Mutating an antibody Fv against a phage tail assembly protein

The target is a phage tail assembly protein: MAQVYKLKKPITFEGKEVSELTLDFESLTGQDLITAERQYVRSVPGNEMANLKELMKEMQVYIAALAAKCPPELILSLGLKDAAEVTRLVQVFILGDE

The starting Fv, numbered sequentially along each chain: VH: EVKLLESGPGLVQPSQTLSLTCTVSGFSFKYYGFSWVRQPPGKGLEWIAAINRRGYKRYNSALKSRLSINRDTSKSQVFLKMNSLQTEDTAIYFCTRESIFYGRDYWGPGTMVTVSS VL: DIQMTQSPPSLSASLGDKVTITCQASQDIDKFLAWYQQKPGKAPRQLIRYASQLELGTPSRFSGSGSGRDFSFSISNVASEDIASYYCLQDYSRDTFGAGTKLEIK

A model of the two together, with the target as the first chain:
């Protein structure tokens, strides 16, 4: 169901220490995907033309944030290895590769 | 704690250029967007301009020809310039932070700008 | 160039009433609409995002609904601390505020 990802490098986000994320991908719906895509399209001119938007790292950040019930800015502030792993988990879930 | 604080000249004359600065702290500046919103005395809110976390700029179409929004990530500051001021530009000018999912979640207290000869 | 038509421009209510404010968009904006409260002399405060999702700290007597072009905001059991102006904001494209609604308690 939900999976706990422990950060390799804990962070402080807006005064709160963050050492792990609880990622509940199974709770997400098609509406969540549409919501994430709308924010993706809005963030950079030309994003509306991107093929396979759900494979783009920015979209994967948004989906991770929805699964973790946290701001996308928290995911963006993770150390590189943690951000890469969290977005990889999104990609694996979307493609059905468990 | 997230903080935003506007600063500006207070009183300016018509035809001059307005320069406003929003200084922020308590969060990672580079991951957020920012907007300027103004409110003439006794009237409603008017969105003016925004700059997103990647530096893309958007302007109120009626004001676009007179506006410039910029930022300096190293100083955690957002700037607004408005040329050719008129008395109708008299307003409180607010700076606000834009979160990707949560909108304008934090606002400054605003700074009053009066355009008068 | 999305226009937001907000009504009514003002409301008078008694304590405990339910009041409703509406906003209509000039085009489909999905659910990209927020509701703001502004008390006199203060910066606006976002109460609701995505048409119906309450922000943290927003009392449950506030509610929002709608999608597409037609949106509603309601306060049930109006209290004296609800005296404020209320604004809708579309953030679908180049943010646009409604004209606002001033709530007074009689």
């Amino acid at each position: 169901m939900a999976q706990v990802y422990k950060l390799k490098k804990p962070i402080t986000f807006e005064g709160k220490e963050v050492s792990e994320l609880t990622l509940d991908f199974e709770s997400l719906t098609g509406q969540d995907l549409i919501t994430a895509e709308r924010q993706y399209v809005r963030s950079v001119p030309g994003n509306e033309m991107a093929n396979l938007k759900e494979l783009m790292k920015e979209m994967q950040v948004y989906i991770a944030a929805l699964a973790a019930k946290c701001p996308p800015e928290l995911i963006l502030s993770l150390g590189l290895k943690d951000a890469a792993e969290v977005t990889r988990l999104v990609q694996v879930f979307i493609l059905g590769d468990e | 704690e997230v903080k935003l604080l506007e600063s500006g000249p207070g009183l300016v004359q018509p035809s001059q250029t307005l320069s406003l600065t929003c200084t922020v702290s308590g969060f990672s500046f580079k991951y957020y967007g920012f907007s300027w919103v103004r409110q003439p005395p006794g009237k409603g809110l008017e969105w003016i301009a925004a700059i997103n976390r990647r530096g893309y700029k958007r302007y109120n179409s009626a004001l676009k020809s007179r506006l410039s929004i910029n930022r300096d990530t190293s100083k955690s500051q957002v700037f607004l310039k408005m040329n050719s001021l008129q008395t109708e530009d008299t307003a409180i000018y607010f700076c606000t932070r834009e979160s990707i999912f949560y909108g304008r979640d934090y606002w400054g207290p605003g700074t009053m700008v009066t355009v008068s000869s | 160039d999305i226009q937001m038509t907000q009504s009514p421009p003002s409301l008078s209510a008694s304590l405990g009433d339910k009041v409703t404010i509406t906003c209509q968009a000039s085009q489909d904006i999905d659910k990209f609409l927020a509701w703001y409260q502004q008390k006199p002399g203060k910066a606006p405060r976002q109460l609701i995002r995505y048409a119906s999702q309450l922000e943290l700290g927003t009392p449950s007597r506030f509610s929002g609904s709608g999608s597409g072009r037609d949106f509603s905001f309601s306060i049930s059991n109006v209290a004296s601390e609800d005296i404020a102006s209320y604004y809708c904001l579309q953030d679908y494209s180049r943010d646009t505020f409604g004209a606002g609604t001033k709530l007074e308690i009689k």

All structures and binding outcomes here are computed predictions, not laboratory measurements.

1. The first mutant is H:R97->N + L:D91->Y + L:Y92->I (H: and L: mark the heavy and light chains; target residues have no prefix). H:R97 and L:D91 form salt bridges with E14 and R42, respectively, and L:Y92 lies against R38. It ranks worse than the starting design, which remains the parent sequence. L:I92 still meets R38, but both salt bridges disappear, a likely cost.

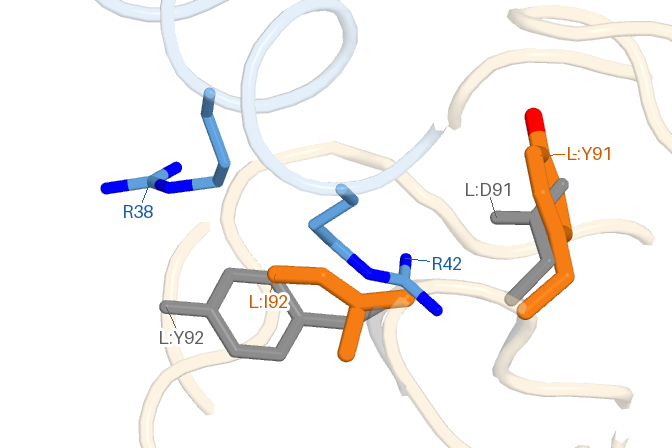
L:Y92->I + L:D91->Y near R38 and R42, with the old binder overlaid on the new pose (old side chains gray, new orange, target blue). Throughout, dashed lines are the polar contacts of just the one model drawn; only those that persist from model to model count as bonds in the text.

2. In H:Y32->F + H:I100->T + L:D91->F, the original tyrosine hydrogen-bonds to E14, the isoleucine contacts Y62, P72 and E73, and the aspartate pairs with R42. This mutant underperforms badly in silico. H:T100 adds a hydrogen bond to E73, but the E14 bond and R42 salt bridge are lost. H:R58 also sits near R42, suggesting charge repulsion.

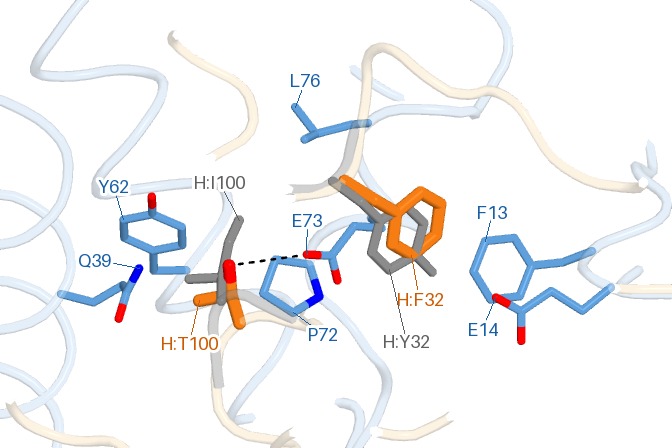
H:I100->T + H:Y32->F among E14, Y62, P72 and E73.

3. Next comes H:Y31->R + H:Y32->T + H:R58->Q + H:R97->H. H:Y31 covers E73, L76 and S77, H:Y32 and H:R97 hold E14, and H:R58 has no stable contact. The result ranks far worse. No reliable pose emerges, so blaming the loss of two rings and a salt bridge is conjecture.

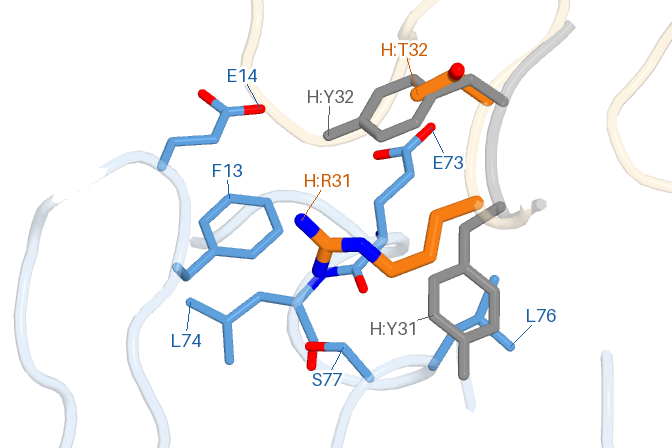
H:Y31->R + H:Y32->T overlaid on the parent's pose, near E14, E73, L76 and S77.

4. H:R54->H replaces a CDR-H2 arginine that rests on V44 and forms a salt bridge with E58. The mutant outperforms the parent sequence in silico and replaces it. Histidine keeps V44, hydrogen-bonds to E58 and adds contact with S43. A compact polar ring seems to suit this spot better than a long, charged chain.

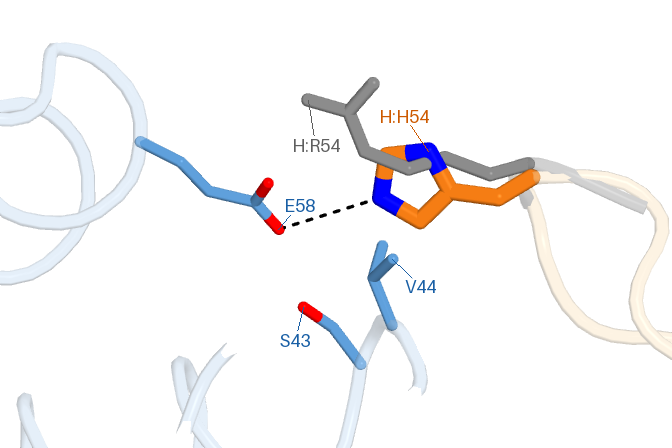
H:R54->H beside S43, V44 and E58.

5. H:G33->E + H:R58->Y + H:I100->G changes two residues without stable contacts and a CDR-H3 isoleucine touching Q39, Y62, P72 and E73. It ranks better, and all three mutations carry forward. H:G100 retains the backbone hydrogen bond to E73, H:E33 and H:Y58 graze R42, H:E98 gains a salt bridge to R42, and H:F101 reaches T35 and A36. More negative charge near R42 and a freer loop may both help.

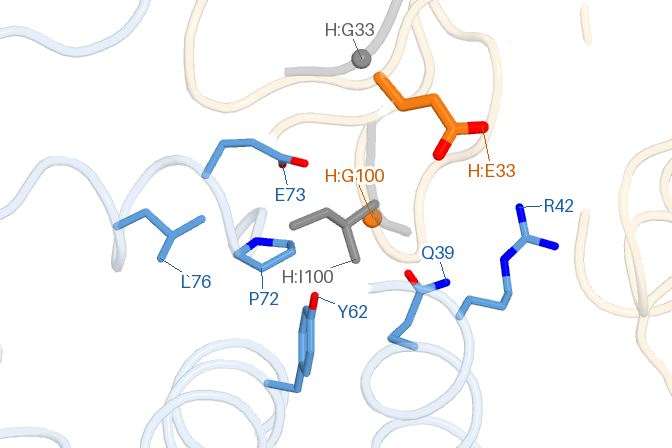
H:I100->G + H:G33->E with Q39, R42, Y62, P72 and E73.

6. H:Y32->L + H:N52->T + H:Y102->A alters residues that hydrogen-bond to E14, hydrogen-bond to the S43 backbone, and lie against C70 and P71, respectively. The mutant ranks far worse. Those interactions all vanish, and new contacts from H:F27 to E14 and L:D95 to R42 apparently cannot compensate.

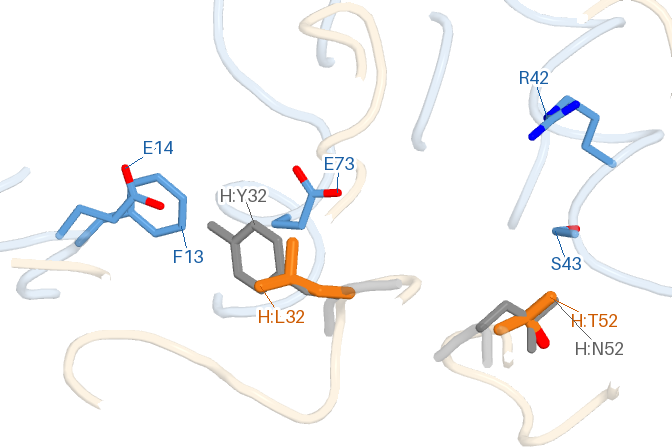
H:Y32->L + H:N52->T near E14, R42, S43 and E73.

7. In H:F27->P + H:Y32->F + L:F32->L + L:Y92->W, the old H:F27 brushes E14, H:Y32 bonds to it, L:F32 leans on R38, and L:Y92 skims R38 and R42. The mutant ranks about level with the parent sequence, which stays. H:F32 trades the E14 bond for contact with F13, and both new light-chain residues meet R38. Nonpolar packing may offset the missing hydroxyl.

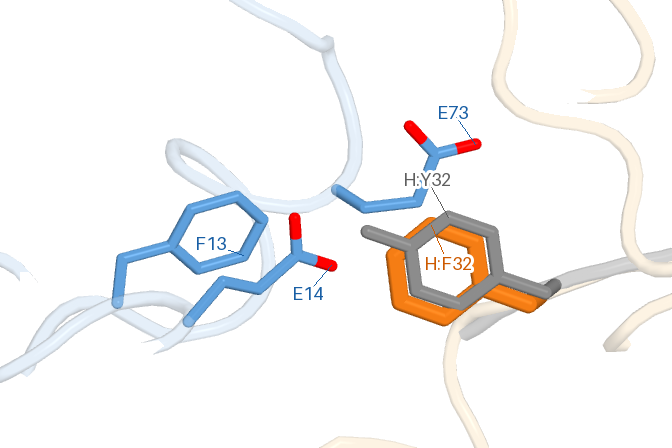
H:Y32->F beside F13, E14 and E73.

8. The next mutant is H:Y56->V + H:F101->S + L:D30->A. H:Y56 covers V44 and P45, H:F101 nestles among T35, A36, Q39, Y62, L66 and P72, and L:D30 grazes Q31 and I34. It underperforms in silico. H:V56 keeps only P45 and H:S101 only P72, while H:Y102 leaves P71 for Q39 and R42. Thinning two packing sites at once may be the problem.

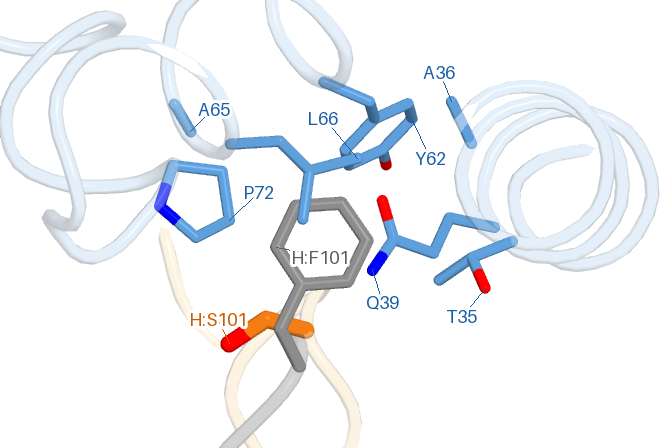
H:F101->S among T35, A36, Q39, Y62, L66 and P72.

9. H:Y32->F + H:F101->N + L:Y50->V changes the tyrosine bonded to E14, that same well-surrounded phenylalanine, and a CDR-L2 tyrosine resting on T35. The ranking is essentially unchanged, and the parent sequence is kept. H:N101 touches only P72, but H:F32 gains F13 and H:Y102 engages T35, Q39 and R42. The neighboring tyrosine may partly substitute for the lost H:F101 ring.

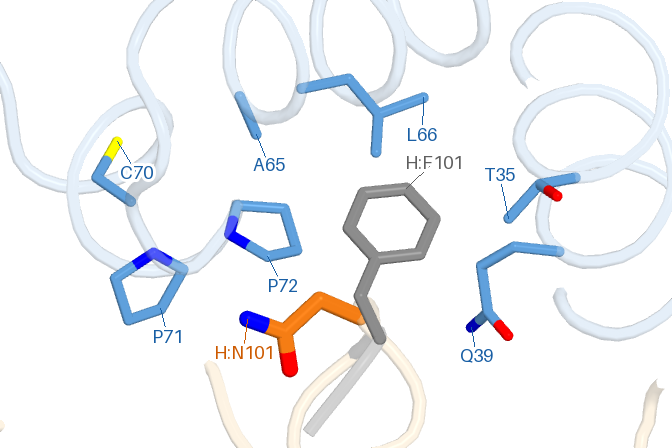
H:F101->N with T35, Q39, L66, P71 and P72.

10. Consider H:H54->W + H:Y56->H + H:S99->R + L:F32->W. H:H54 contacts S43, V44 and E58, H:Y56 covers V44 and P45, H:S99 hydrogen-bonds to E73, and L:F32 meets R38. This combination ranks worse. H:R99 trades the E73 bond for packing and an E14 salt bridge, and both tryptophans add interactions, so the contacts do not explain the decline.

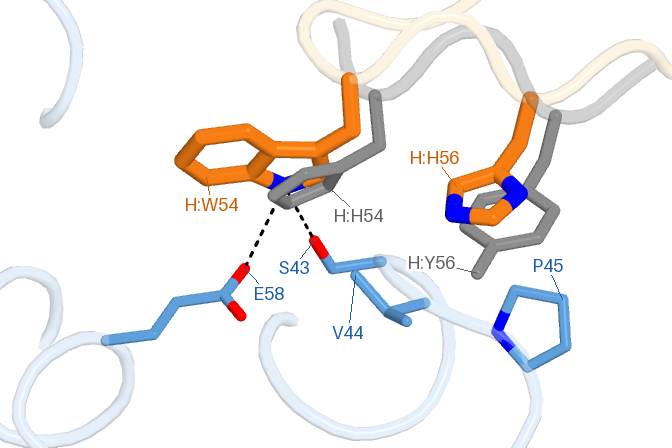
H:H54->W + H:Y56->H near S43, V44, P45 and E58.

11. In H:Y31->F + H:S99->A + L:Y50->S + L:D91->H, the original H:Y31 covers E73, L76 and S77, H:S99 bonds to E73, L:Y50 touches T35, and L:D91 now pairs with R38. The mutant outperforms in silico and becomes the parent sequence. H:F31 keeps its patch and L:H91 a backbone bond to R42. New hydrogen bonds join L:D30 to Q31 and T35, and the H:F101 backbone to Q39. Smaller side chains may let the loops settle, though no single mutation can be credited.

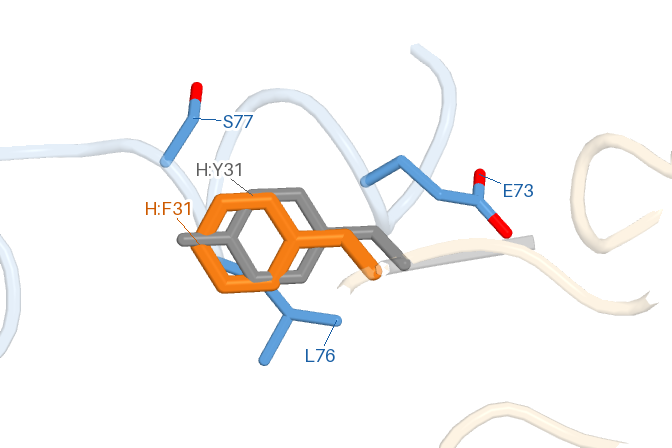
H:Y31->F beside E73, L76 and S77.

12. H:G100->I + L:D30->V + L:L56->W + L:R94->H follows. H:G100 bonds to E73 through its backbone, L:D30 bonds to Q31 and T35, L:L56 brushes K16, and L:R94 bonds to the R42 backbone. The mutant ranks far worse. H:I100 regains its earlier packing, but the hydrogen bonds from L:D30, L:R94 and H:F101 are lost, probably outweighing that gain.

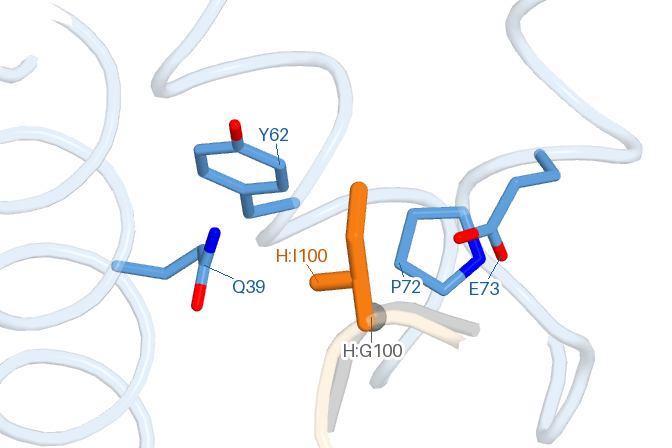
H:G100->I among Q39, Y62, P72 and E73.

13. H:F31->Y + H:Y56->D + L:D30->K + L:Y92->L changes the rings on the L76 patch, on V44 and P45, and on R38, along with the aspartate bonded to Q31 and T35. It underperforms severely in silico. The complex cannot be placed with confidence, leaving the cause unknown. Earlier parents carry H:Y31, so the other three mutations are likelier suspects.

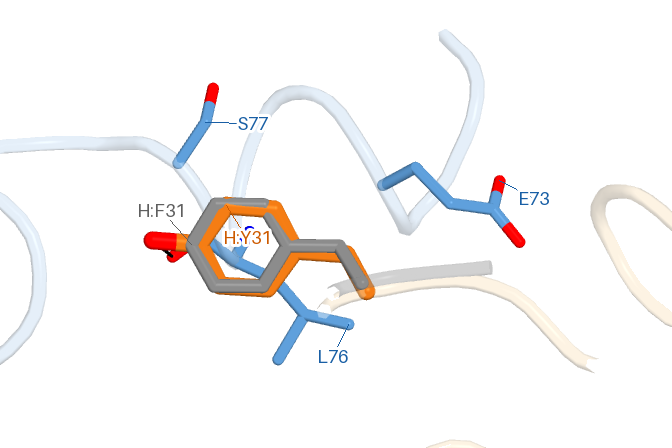
H:F31->Y overlaid on the parent's pose, near E73, L76 and S77.

14. In H:Y32->N + H:F101->W + L:D30->L + L:Y92->M, the outgoing residues contact E14 and E73, the pocket around Y62, Q31 and T35, and R38, respectively. The ranking is far worse. H:W101 still occupies the pocket and L:M92 holds R38, but H:N32 and L:L30 lose their hydrogen bonds, and L:R94 lets go of R42. These polar losses plausibly dominate.

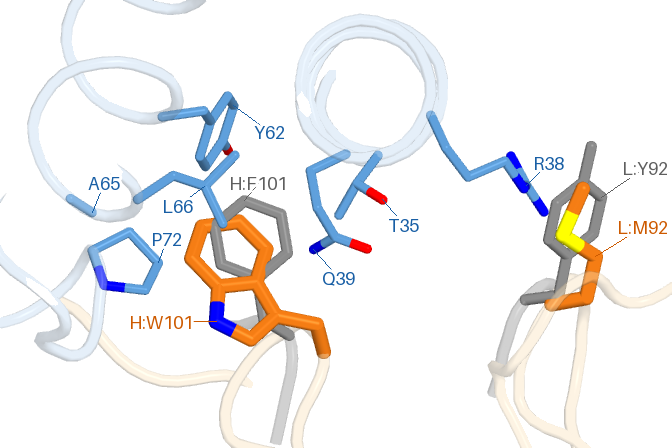
H:F101->W + L:Y92->M with R38, Q39, Y62, A65 and L66.

15. Next is H:Y58->S + H:E98->D + H:G100->T + L:R94->L. H:Y58 skims R42, S43 and P45, H:E98 and L:R94 engage R42, and H:G100 bonds to E73. The mutant underperforms in silico. H:T100 adds an E73 hydrogen bond, but R42 loses its bond to L:R94 and its salt bridges to both H:E98 and H:E33, the latter also present in this parent. Aspartate may be too short to reach.

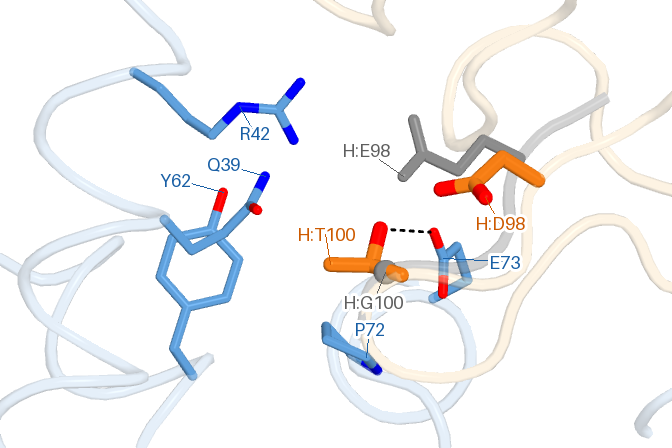
H:G100->T + H:E98->D near Q39, R42, P72 and E73.

16. H:R53->V replaces a CDR-H2 arginine that pairs with E58 and lies against L76. This single mutation ranks worse. Valine makes no lasting target contact, suggesting that the position needs reach, positive charge or both.

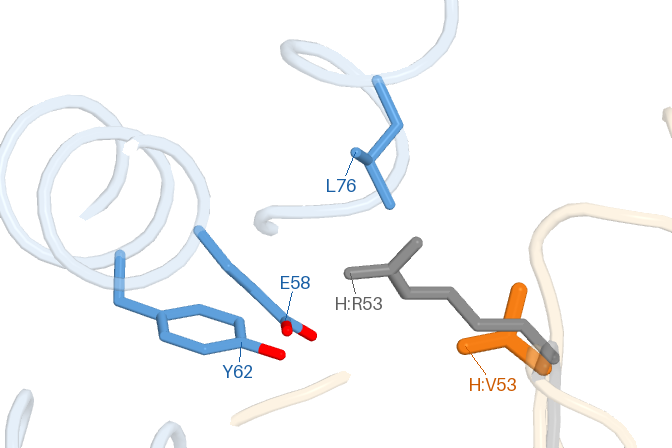
H:R53->V with E58, Y62 and L76.

17. H:R53->Y + H:Y102->G + L:Y92->R changes that same arginine and the tyrosines on P71 and R38. It ranks far worse than the parent sequence. H:Y53 keeps L76 and hydrogen-bonds to E58, but the salt bridge is gone, H:G102 loses P71, and L:R92 puts positive charge beside R38. All three changes could contribute.

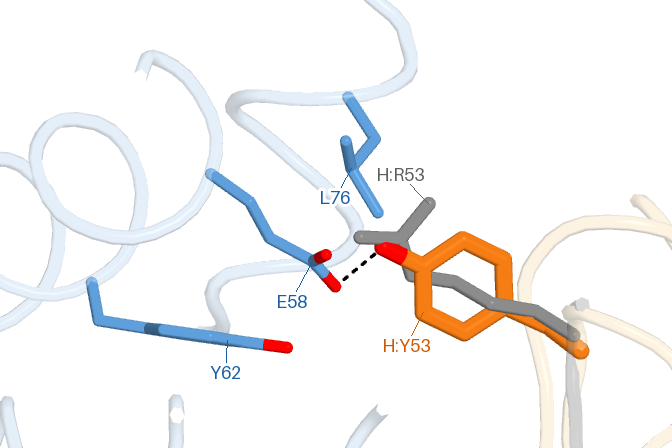
H:R53->Y beside E58, Y62 and L76.

The best design is mutant 11, which includes the mutations of mutants 4 and 5 and ranks far better than the start: VH: EVKLLESGPGLVQPSQTLSLTCTVSGFSFKFYEFSWVRQPPGKGLEWIAAINRHGYKYYNSALKSRLSINRDTSKSQVFLKMNSLQTEDTAIYFCTREAGFYGRDYWGPGTMVTVSS VL: DIQMTQSPPSLSASLGDKVTITCQASQDIDKFLAWYQQKPGKAPRQLIRSASQLELGTPSRFSGSGSGRDFSFSISNVASEDIASYYCLQHYSRDTFGAGTKLEIK

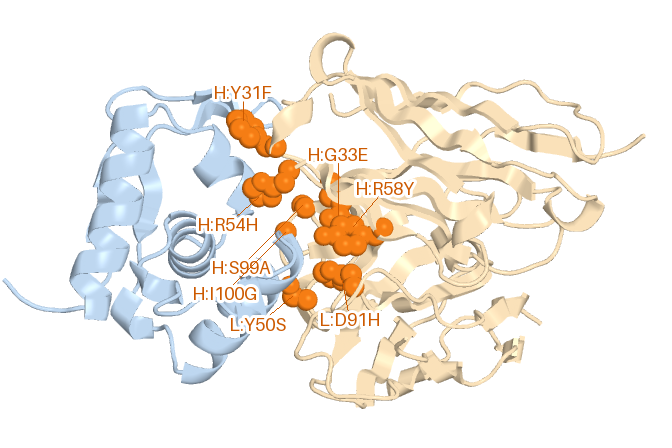
The final complex, with the target pale blue, the binder pale orange and side chains that differ from the start as orange spheres.

The predictions favor a binder that complements the target's charges: H:R97 and the H:Y32 hydroxyl at E14, H:R53 and a compact, polar H:H54 at E58, and the glutamates H:E33 and H:E98 at R42. Only H:R53 and H:H54 are tested by single mutations, so the other preferences are inferred from combinations.

Aromatic rings supply much of the modelled packing, with H:F31 on L76, H:Y56 on V44 and P45, H:F101 in the Y62 pocket, H:Y102 on P71, and L:F32 and L:Y92 on R38. The favored design also keeps H:A99 and H:G100 small and uses L:D30, L:R94 and H:N52 for hydrogen bonds. Phenylalanine in place of H:Y32 and asparagine in place of H:F101 are tolerated in some combinations.

The predictions disfavor combinations that remove the ring from H:Y32 or H:Y102, make L:D30 nonpolar, strip R42 of its acidic partners or add positive charge beside R38. Extra bulk does not reliably improve predicted binding, even when it adds contacts.